# Mutations of a minibinder against a bacterial NYN domain-containing protein

The starting design is a 68-residue minibinder that sets three helices against a largely helical surface of a bacterial NYN domain-containing protein. Nothing here comes from an experiment: all structures and effects on binding are computed.

Target sequence: MKTYVYVDGFNLYYGAVKGTPFKWLDIRKLCELLLPKHQIARIKYFTARVSARPGDPDQPTRQQTFLRALATLPSFEIIYGHFLTNEISMLQAGLPPGSPPKYVKVIKTEEKGSDVNLATHLLRDGFRREYDAAVLVTNDSDLLEPVRIVRKELGLVVGILNPHRKASRVLAREASFVKQIRPAALRASQFPGTLRDAHGVITKPAVW

Starting binder sequence: KKHRKYSAEEMIAFLNNELFKEKLGELFSLLRRKGIKDPAQRRDLFYQLIQRFADGDPEELNVEEIFQ

In silico complex, binder last:
């Protein structure tokens, strides 16, 4: 069964990976382990680049190292959302009673487009008949309508690999199947500590 | 209720359109913000978005008004 896999990178991380020693994850290996009867023809990994933060200035470097490792996998495509940074006006809090409203300009940065990118790729690929099955690595019920369209209107298989403890009830009801991502599968699906690409050596981050 | 069916070619064209993707993102945000969890209501809003995008003026499309 020709299969495309659609990975919500942050949903997978926060649902199954954060706080574990299994961050150096070969996602293709994980999918092959959990989907042994599927021909995995493409994996689309949806993410956005993180920014450095006080207390973890090296997080972007670790992410870049991991994304570089993922880019070594066959038929693996990384699709970025983006951050929009806008100057917006917001009502100032804490003004004395009876004061006229005062607005301040602030810089707001928001991640945009990962859920929309996943949904549009899933649907567009389905309408193009590029897969017999789509497998979503997520527990996000916002994808309910895209899942229903692929299953009911296109007549294609949709499976879920759930990163969280409990599957979304509405998503599980609409999917063709649901499988849990468990720690044993994560442990079995780690990259080697050292990889190579065209630019040289890739080493697992020391704190992982 | 019945809604207009669109061809695969039409749907692919909508899904490649950057303004449609922007409006779809606004719909996802609306569904979360309003706490709309009923599958039939969510489905109706999704198809109303498509219909208004396809048959109306995409630049004037206000996702909040679909909820009305």
């Amino acid at each position: 069964m020709k299969t495309y896999v659609y990975v919500d990178g942050f949903n997978l991380y926060y649902g199954a990976v954060k706080g574990t020693p299994f961050k150096w994850l070969d996602i293709r290996k994980l999918c092959e382990l959990l989907l042994p009867k599927h021909q995995i023809a493409r994996i689309k990994y949806f993410t956005a680049r993180v920014s450095a933060r006080p207390g973890d200035p090296d997080q972007p470097t670790r992410q870049q190292t991991f994304l570089r490792a993922l880019a070594t996998l066959p038929s693996f495509e990384i699709i970025y959302g983006h951050f929009l940074t806008n100057e917006i006006s917001m009502l100032q809090a804490g003004l004395p009673p009876g004061s006229p409203p005062k607005y301040v300009k602030v810089i707001k940065t928001e991640e945009k487009g990962s859920d929309v990118n996943l949904a549009t790729h899933l649907l567009r690929d389905g309408f193009r008949r590029e897969y017999d099955a789509a497998v979503l690595v997520t527990n996000d019920s916002d994808l309910l309508e895209p899942v229903r369209i692929v299953r009911k209107e296109l007549g294609l298989v949709v499976g879920i690999l759930n990163p969280h403890r409990k599957a979304s009830r509405v998503l599980a009801r609409e999917a063709s199947f649901v499988k849990q991502i468990r720690p044993a599968a994560l442990r079995a699906s780690q990259f080697p500590g050292t990889l190579r690409d065209a630019h040289g050596v890739i080493t697992k981050p020391a704190v992982w | 209720k019945k809604h207009r069916k669109y061809s695969a070619e039409e749907m692919i064209a909508f899904l490649n359109n950057e303004l449609f993707k922007e409006k779809l993102g606004e719909l996802f945000s609306l569904l979360r913000r309003k706490g709309i969890k009923d599958p039939a209501q969510r489905r109706d809003l999704f198809y109303q978005l498509i219909q208004r995008f396809a048959d109306g003026d995409p630049e004037e499309l206000n996702v909040e008004e679909i909820f009305q």

On binder helix 1, Ala8, Met11, Ile12 and Leu15 gather around target Phe127, and Asn16 hydrogen-bonds to target Arg124. On helix 2, Phe28 rests on target Asp115, Val116 and Ala119, while Arg32 forms salt bridges with target Asp115 and Asp142. Helix 3 runs along the target from Asp142 to Glu153. Each candidate is made from, and compared with, the current lead, initially this design.

(1) The predicted effect of Phe28Arg on binding is a large reduction. The binder's phenyl ring covers target Asp115, Val116 and Ala119, whereas the arginine candidate cannot be placed reliably on the target. Although an aspartate is nearby, a flexible, charged side chain is probably a poor cover for the nonpolar valine and alanine.

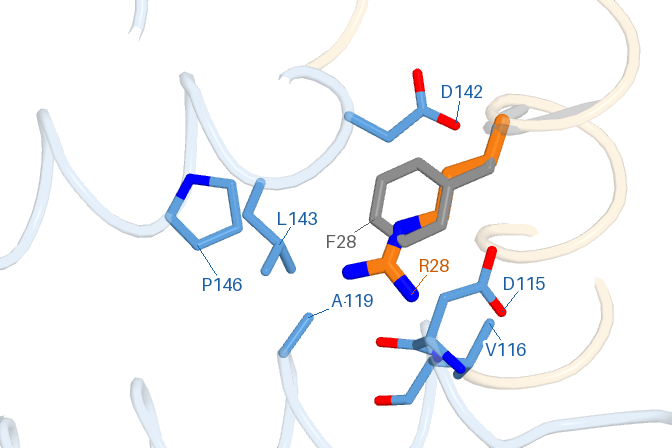
Phe28Arg overlaid on the earlier pose near target Asp115, Val116 and Ala119, with the old side chain gray, the new one orange and target residues blue. Here and below, any dashes link polar atoms that lie close in one sampled model; a bond that most other predictions lack is treated as absent in the text.

(2) Assuming the binder acquires Lys21Phe, the complex is expected to be much less stable. Lys21, on helix 2, lies against target Thr120 and near the like charge of target Arg124. Phenylalanine would remove that repulsion, yet no dependable binding arrangement emerges. The site may lack room for a rigid aromatic ring.

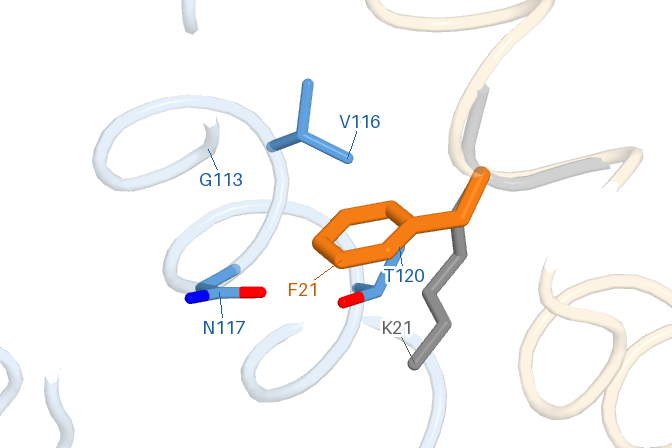
Lys21Phe overlaid on the earlier pose, with target Val116, Asn117 and Thr120.

(3) The Leu24Ile variant's predicted affinity stays about level with that of the current lead. On helix 2, leucine only grazes target Val116 and Thr120, while isoleucine settles against the valine. Exchanging aliphatic side chains of equal size appears to matter little, and Leu24 is kept.

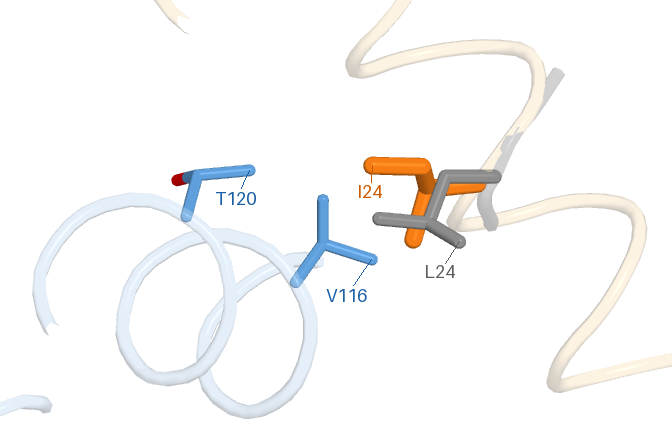
Leu24Ile beside target Val116 and Thr120.

(4) In the double mutant Asn16Glu and Leu31Lys, modelled target binding is enhanced. Binder residue 16 trades its hydrogen bond to target Arg124 for packing against that residue and a salt bridge with target Arg128. On helix 2, where Leu31 has no lasting contact, lysine hydrogen-bonds to the backbone of target Asp142 and pairs with target Glu145. Binder Lys21 also no longer sits near target Arg124. Both new charges complement the surface they face, so either or both may contribute. This candidate becomes the current lead.

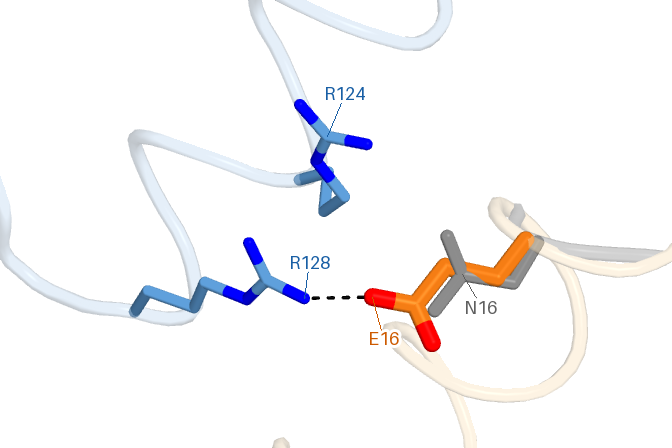
Asn16Glu with target Arg124 and Arg128.

(5) Should Phe46Val be made, recognition of the target is predicted to continue essentially unaltered. On helix 3, phenylalanine contacts target Leu123 and Ile149, and valine contacts target Glu145 and Ile149. Some other interactions lapse, including the hydrogen bond from binder Tyr47 to target Glu153. A smaller hydrophobic group seems sufficient here but offers no advantage, so Phe46 stays.

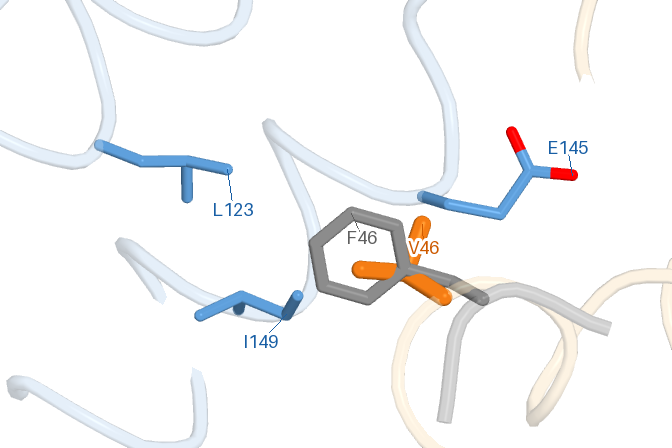
Phe46Val with target Leu123, Glu145 and Ile149.

(6) The computed effect of combining Glu16Tyr, Phe28Trp and Arg43Glu, judged against the current lead, is a large reduction in binding. The binder shifts, and none of the new side chains holds a contact. Gone are the Glu16 salt bridge to target Arg128, the Phe28 packing around target Val116, and the contact of Arg43, on helix 3, with target Arg148. Tryptophan may be too large for its site, and tyrosine cannot replace a negative charge, but the individual effects are not separable.

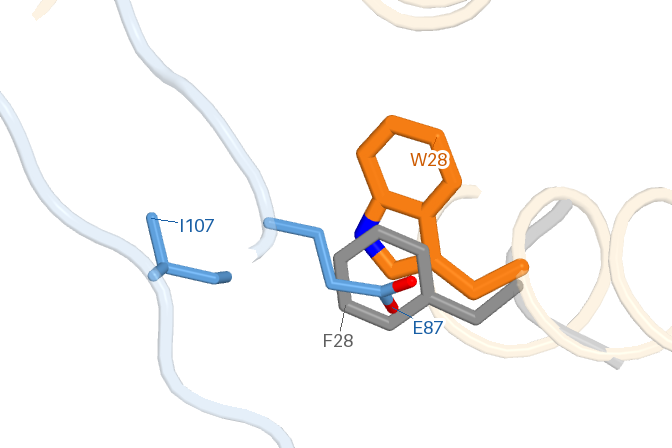
Phe28Trp with target Glu87 and Ile107, the old binder overlaid on the new pose.

(7) If the binder takes on both Lys21Trp and Phe28Asn, the modelled complex is far less stable. In the lead, Lys21 only brushes target Val116 and Thr120, and Phe28 covers the neighboring patch; the candidate has no well-defined position on the target. It combines an aromatic residue at 21 with loss of the ring at 28, echoing candidates 2 and 1, and either mutation could be responsible.

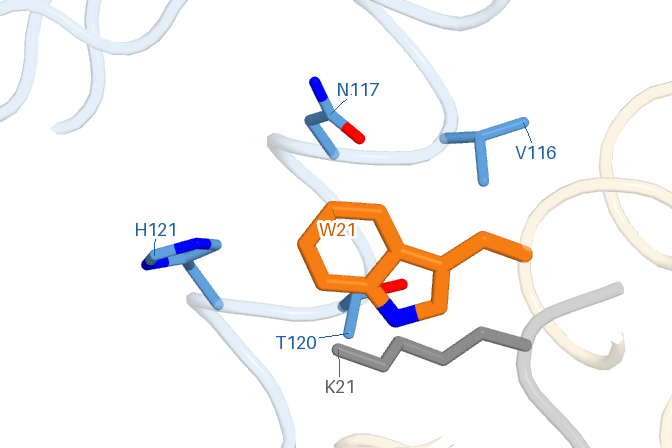
Lys21Trp with target Val116, Asn117, Thr120 and His121.

(8) The affinity of the Lys21Asn variant is expected to remain close to that of the current lead. Like lysine, asparagine makes only glancing contact with target Val116 and Thr120. Elsewhere, target Glu145 loses its salt bridge with binder Lys31 and gains hydrogen bonds to the backbone of binder Asp44 and Leu45, while approaching the like charge of Asp44. Position 21 apparently needs no positive charge. The mutation is not carried forward.

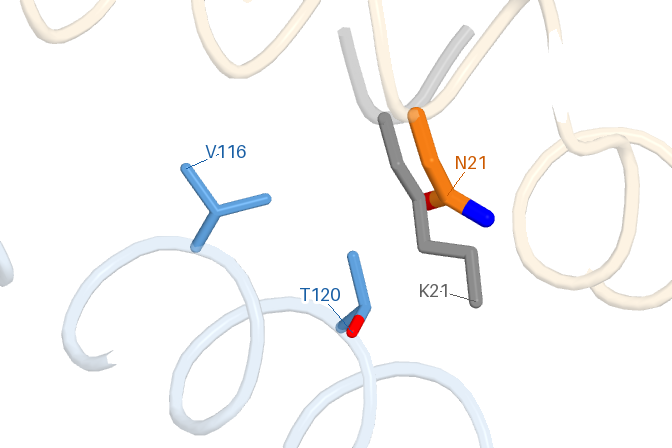
Lys21Asn near target Val116 and Thr120.

(9) With Gln41Val and Arg43Ala, predicted target binding is preserved. On helix 3, residue 41 makes no persistent contact in either form. Arg43 lies against target Arg148 despite their like charges, whereas alanine scarcely reaches target Glu145 and Arg148. Relief of repulsion may be offset by the lost packing. The lead is unchanged.

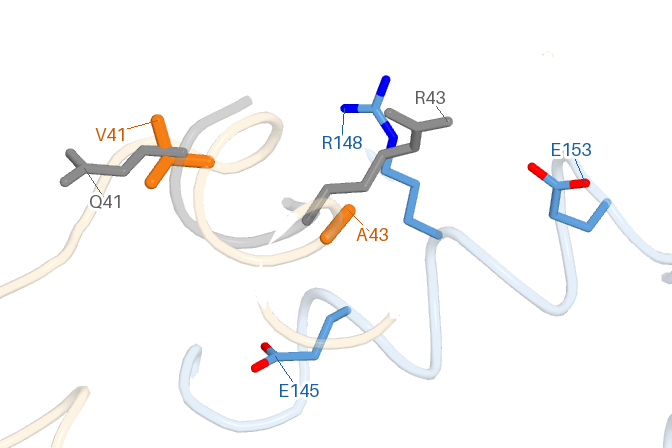
Arg43Ala and Gln41Val with target Glu145, Arg148 and Glu153.

(10) Should Phe14Ile be introduced, recognition of the target is predicted to improve. Neither side chain at this helix 1 position steadily touches the target, so the contacts do not explain the gain. An effect on the packing of the binder's own helices is one possibility. Ile14 joins Glu16 and Lys31 in the current lead.

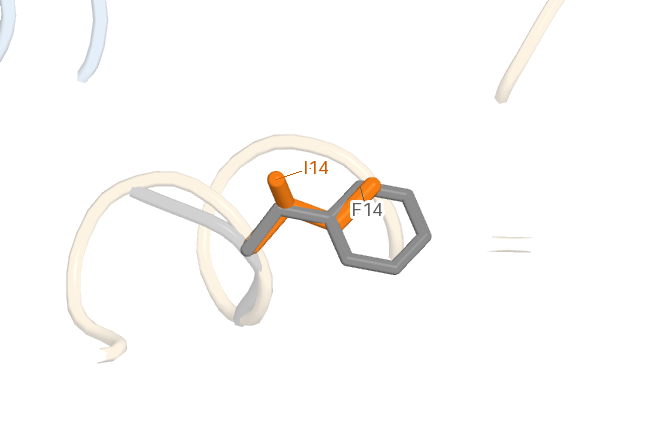
Phe14Ile, with no target residue near enough to be drawn.

(11) The modelled effect of Tyr47Gln on binding is a reduction. Tyrosine, on helix 3, lies across target Ile149 and Glu153 and hydrogen-bonds to the latter; glutamine hardly engages either. Binder Arg42 also stops packing against target Glu145, although binder Lys31 gains a salt bridge with target Asp142. A smaller, neutral amide probably cannot match the ring's combination of surface and reach, and Tyr47 is retained.

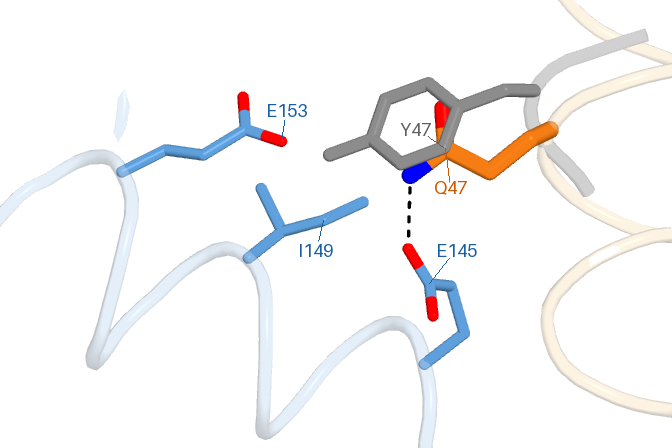
Tyr47Gln with target Glu145, Ile149 and Glu153.

(12) Assuming the binder acquires Lys31Met and Tyr47Arg, the complex is computed to be about as stable as before. Met31 has no regular target contact, and target Glu145 loses its salt bridges with binder Lys31 and Arg42. Arg47 replaces the tyrosine's packing and hydrogen bond with salt bridges to target Glu145 and Glu153. These new ion pairs plausibly balance the losses, though neither mutation is examined alone. Neither is adopted.

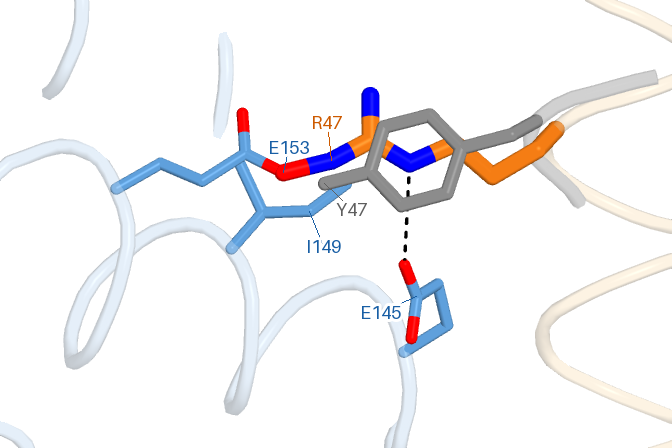
Tyr47Arg with target Glu145, Ile149 and Glu153.

(13) The Leu24Phe variant's predicted affinity sinks below that of the current lead. Leucine here contacts target Val116, and phenylalanine extends to target Ala119 and Leu123 as well. However, binder Leu15 loses its contact with target Thr120, and binder Lys21 its contact with target Val116. Since isoleucine is tolerated, the larger ring may be wedging its neighbors away from the surface. Leu24 stays.

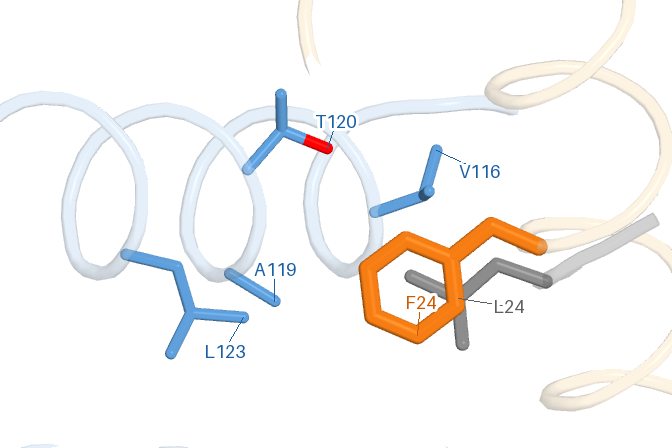
Leu24Phe with target Val116, Ala119, Thr120 and Leu123.

(14) In the mutant Ile12Asn, computed target binding is greatly diminished. Isoleucine, on helix 1, sits against target Phe127 and Arg128, whereas asparagine only skims these and target Arg124. Binder Leu15 also loses hold of target Phe127. A polar amide probably loosens the whole hydrophobic cluster around that ring, and the lead keeps Ile12.

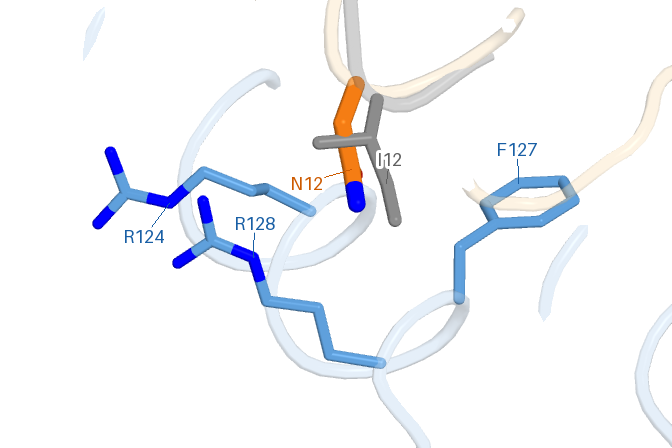
Ile12Asn with target Arg124, Phe127 and Arg128.

(15) Should Ala8Ile, Glu16Asp and Phe46Tyr be made together, recognition of the target is expected to deteriorate sharply. In the lead, Ala8 meets target Phe127, Glu16 pairs with target Arg128, and Phe46 rests on target Glu145, Pro146 and Ile149. The candidate's placement is too uncertain to assign new contacts. Crowding at position 8, shorter reach at 16 and a buried hydroxyl at 46 are all possible causes. None of the mutations is retained.

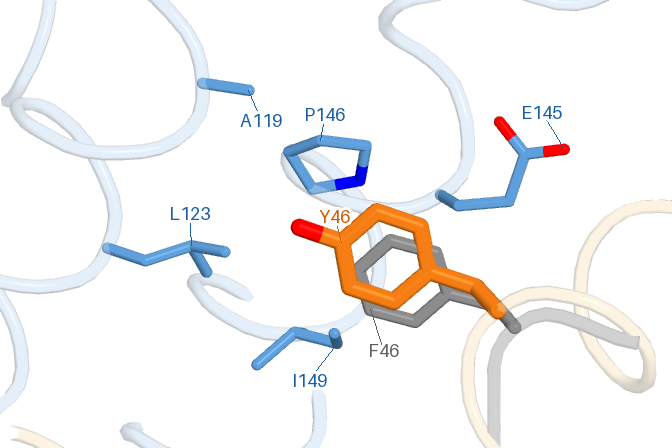
Phe46Tyr with target Leu123, Glu145, Pro146 and Ile149.

(16) The predicted effect of Leu27Phe, Ala40Glu and Arg43Met on binding, judged against the current lead, is an improvement. Neither Leu27, on helix 2, nor Ala40, on helix 3, maintains a target contact. Phe27 just reaches target Glu145, and Glu40 forms a salt bridge with target Arg148. Met43 keeps the arginine's packing against target Arg148 without the like charge, and adds target Glu145 and Ile149. Binder Lys31 and Pro39 also gain contacts. Better charge matching together with fuller packing is a plausible explanation, but no single mutation can be credited. All three are carried forward.

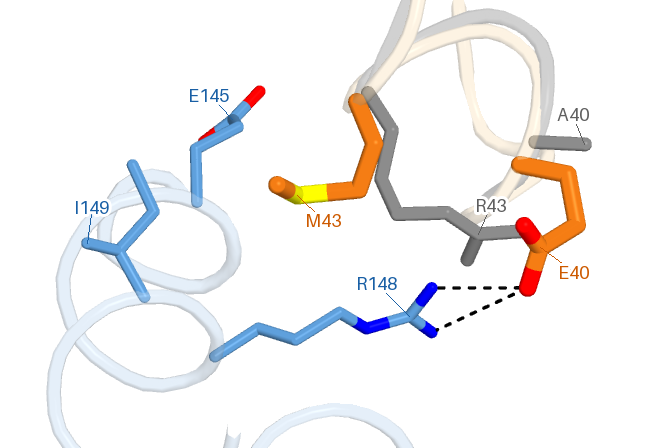
Arg43Met and Ala40Glu with target Glu145, Arg148 and Ile149.

The best design overall is candidate 16, which differs from the start by Phe14Ile, Asn16Glu, Leu27Phe, Leu31Lys, Ala40Glu and Arg43Met. Its predicted binding is far better than that of the starting design, and its interface is modelled with confidence.

Final binder sequence: KKHRKYSAEEMIAILENELFKEKLGEFFSLKRRKGIKDPEQRMDLFYQLIQRFADGDPEELNVEEIFQ

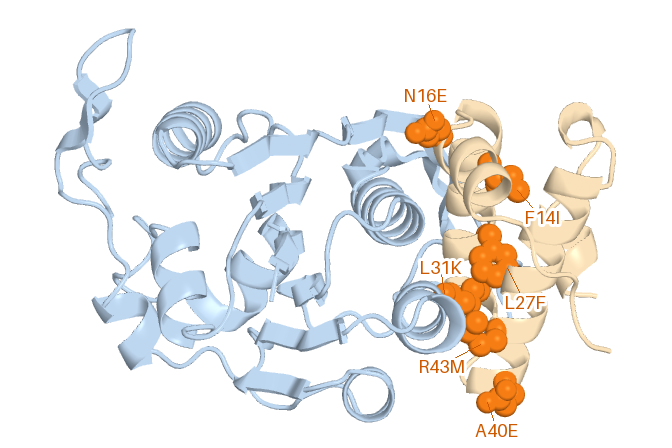
The final complex, with the target pale blue, the binder pale orange and side chains that differ from the start as orange spheres.

The predictions favor a binder with two hydrophobic anchors. One is the cluster of Ala8, Met11, Ile12 and Leu15 around target Phe127, and the other is Phe28 over target Val116 and Ala119. Between them, the binder is best served by a medium-sized aliphatic residue at 24 and a polar one, lysine or asparagine, at 21. Facing target Ile149, binder position 46 accepts phenylalanine or valine, and position 47 favors a side chain able to engage target Glu153, such as tyrosine or possibly arginine. Outside the contact surface, isoleucine is preferred to phenylalanine at 14.

Around these anchors, the favored designs complement the target's charges: binder Glu16 and Glu40 face target Arg128 and Arg148, while binder Lys31, Arg32 and Arg42 meet the acidic patch of target Asp115, Asp142 and Glu145. Binder Met43 supplies uncharged packing beside them. Support for the residues at 16, 31, 40 and 43 comes only from combined mutations. The predictions argue against a small polar residue at binder position 12, aromatic bulk at 21 or 24, glutamine at 47, and replacing Phe28, most clearly with arginine.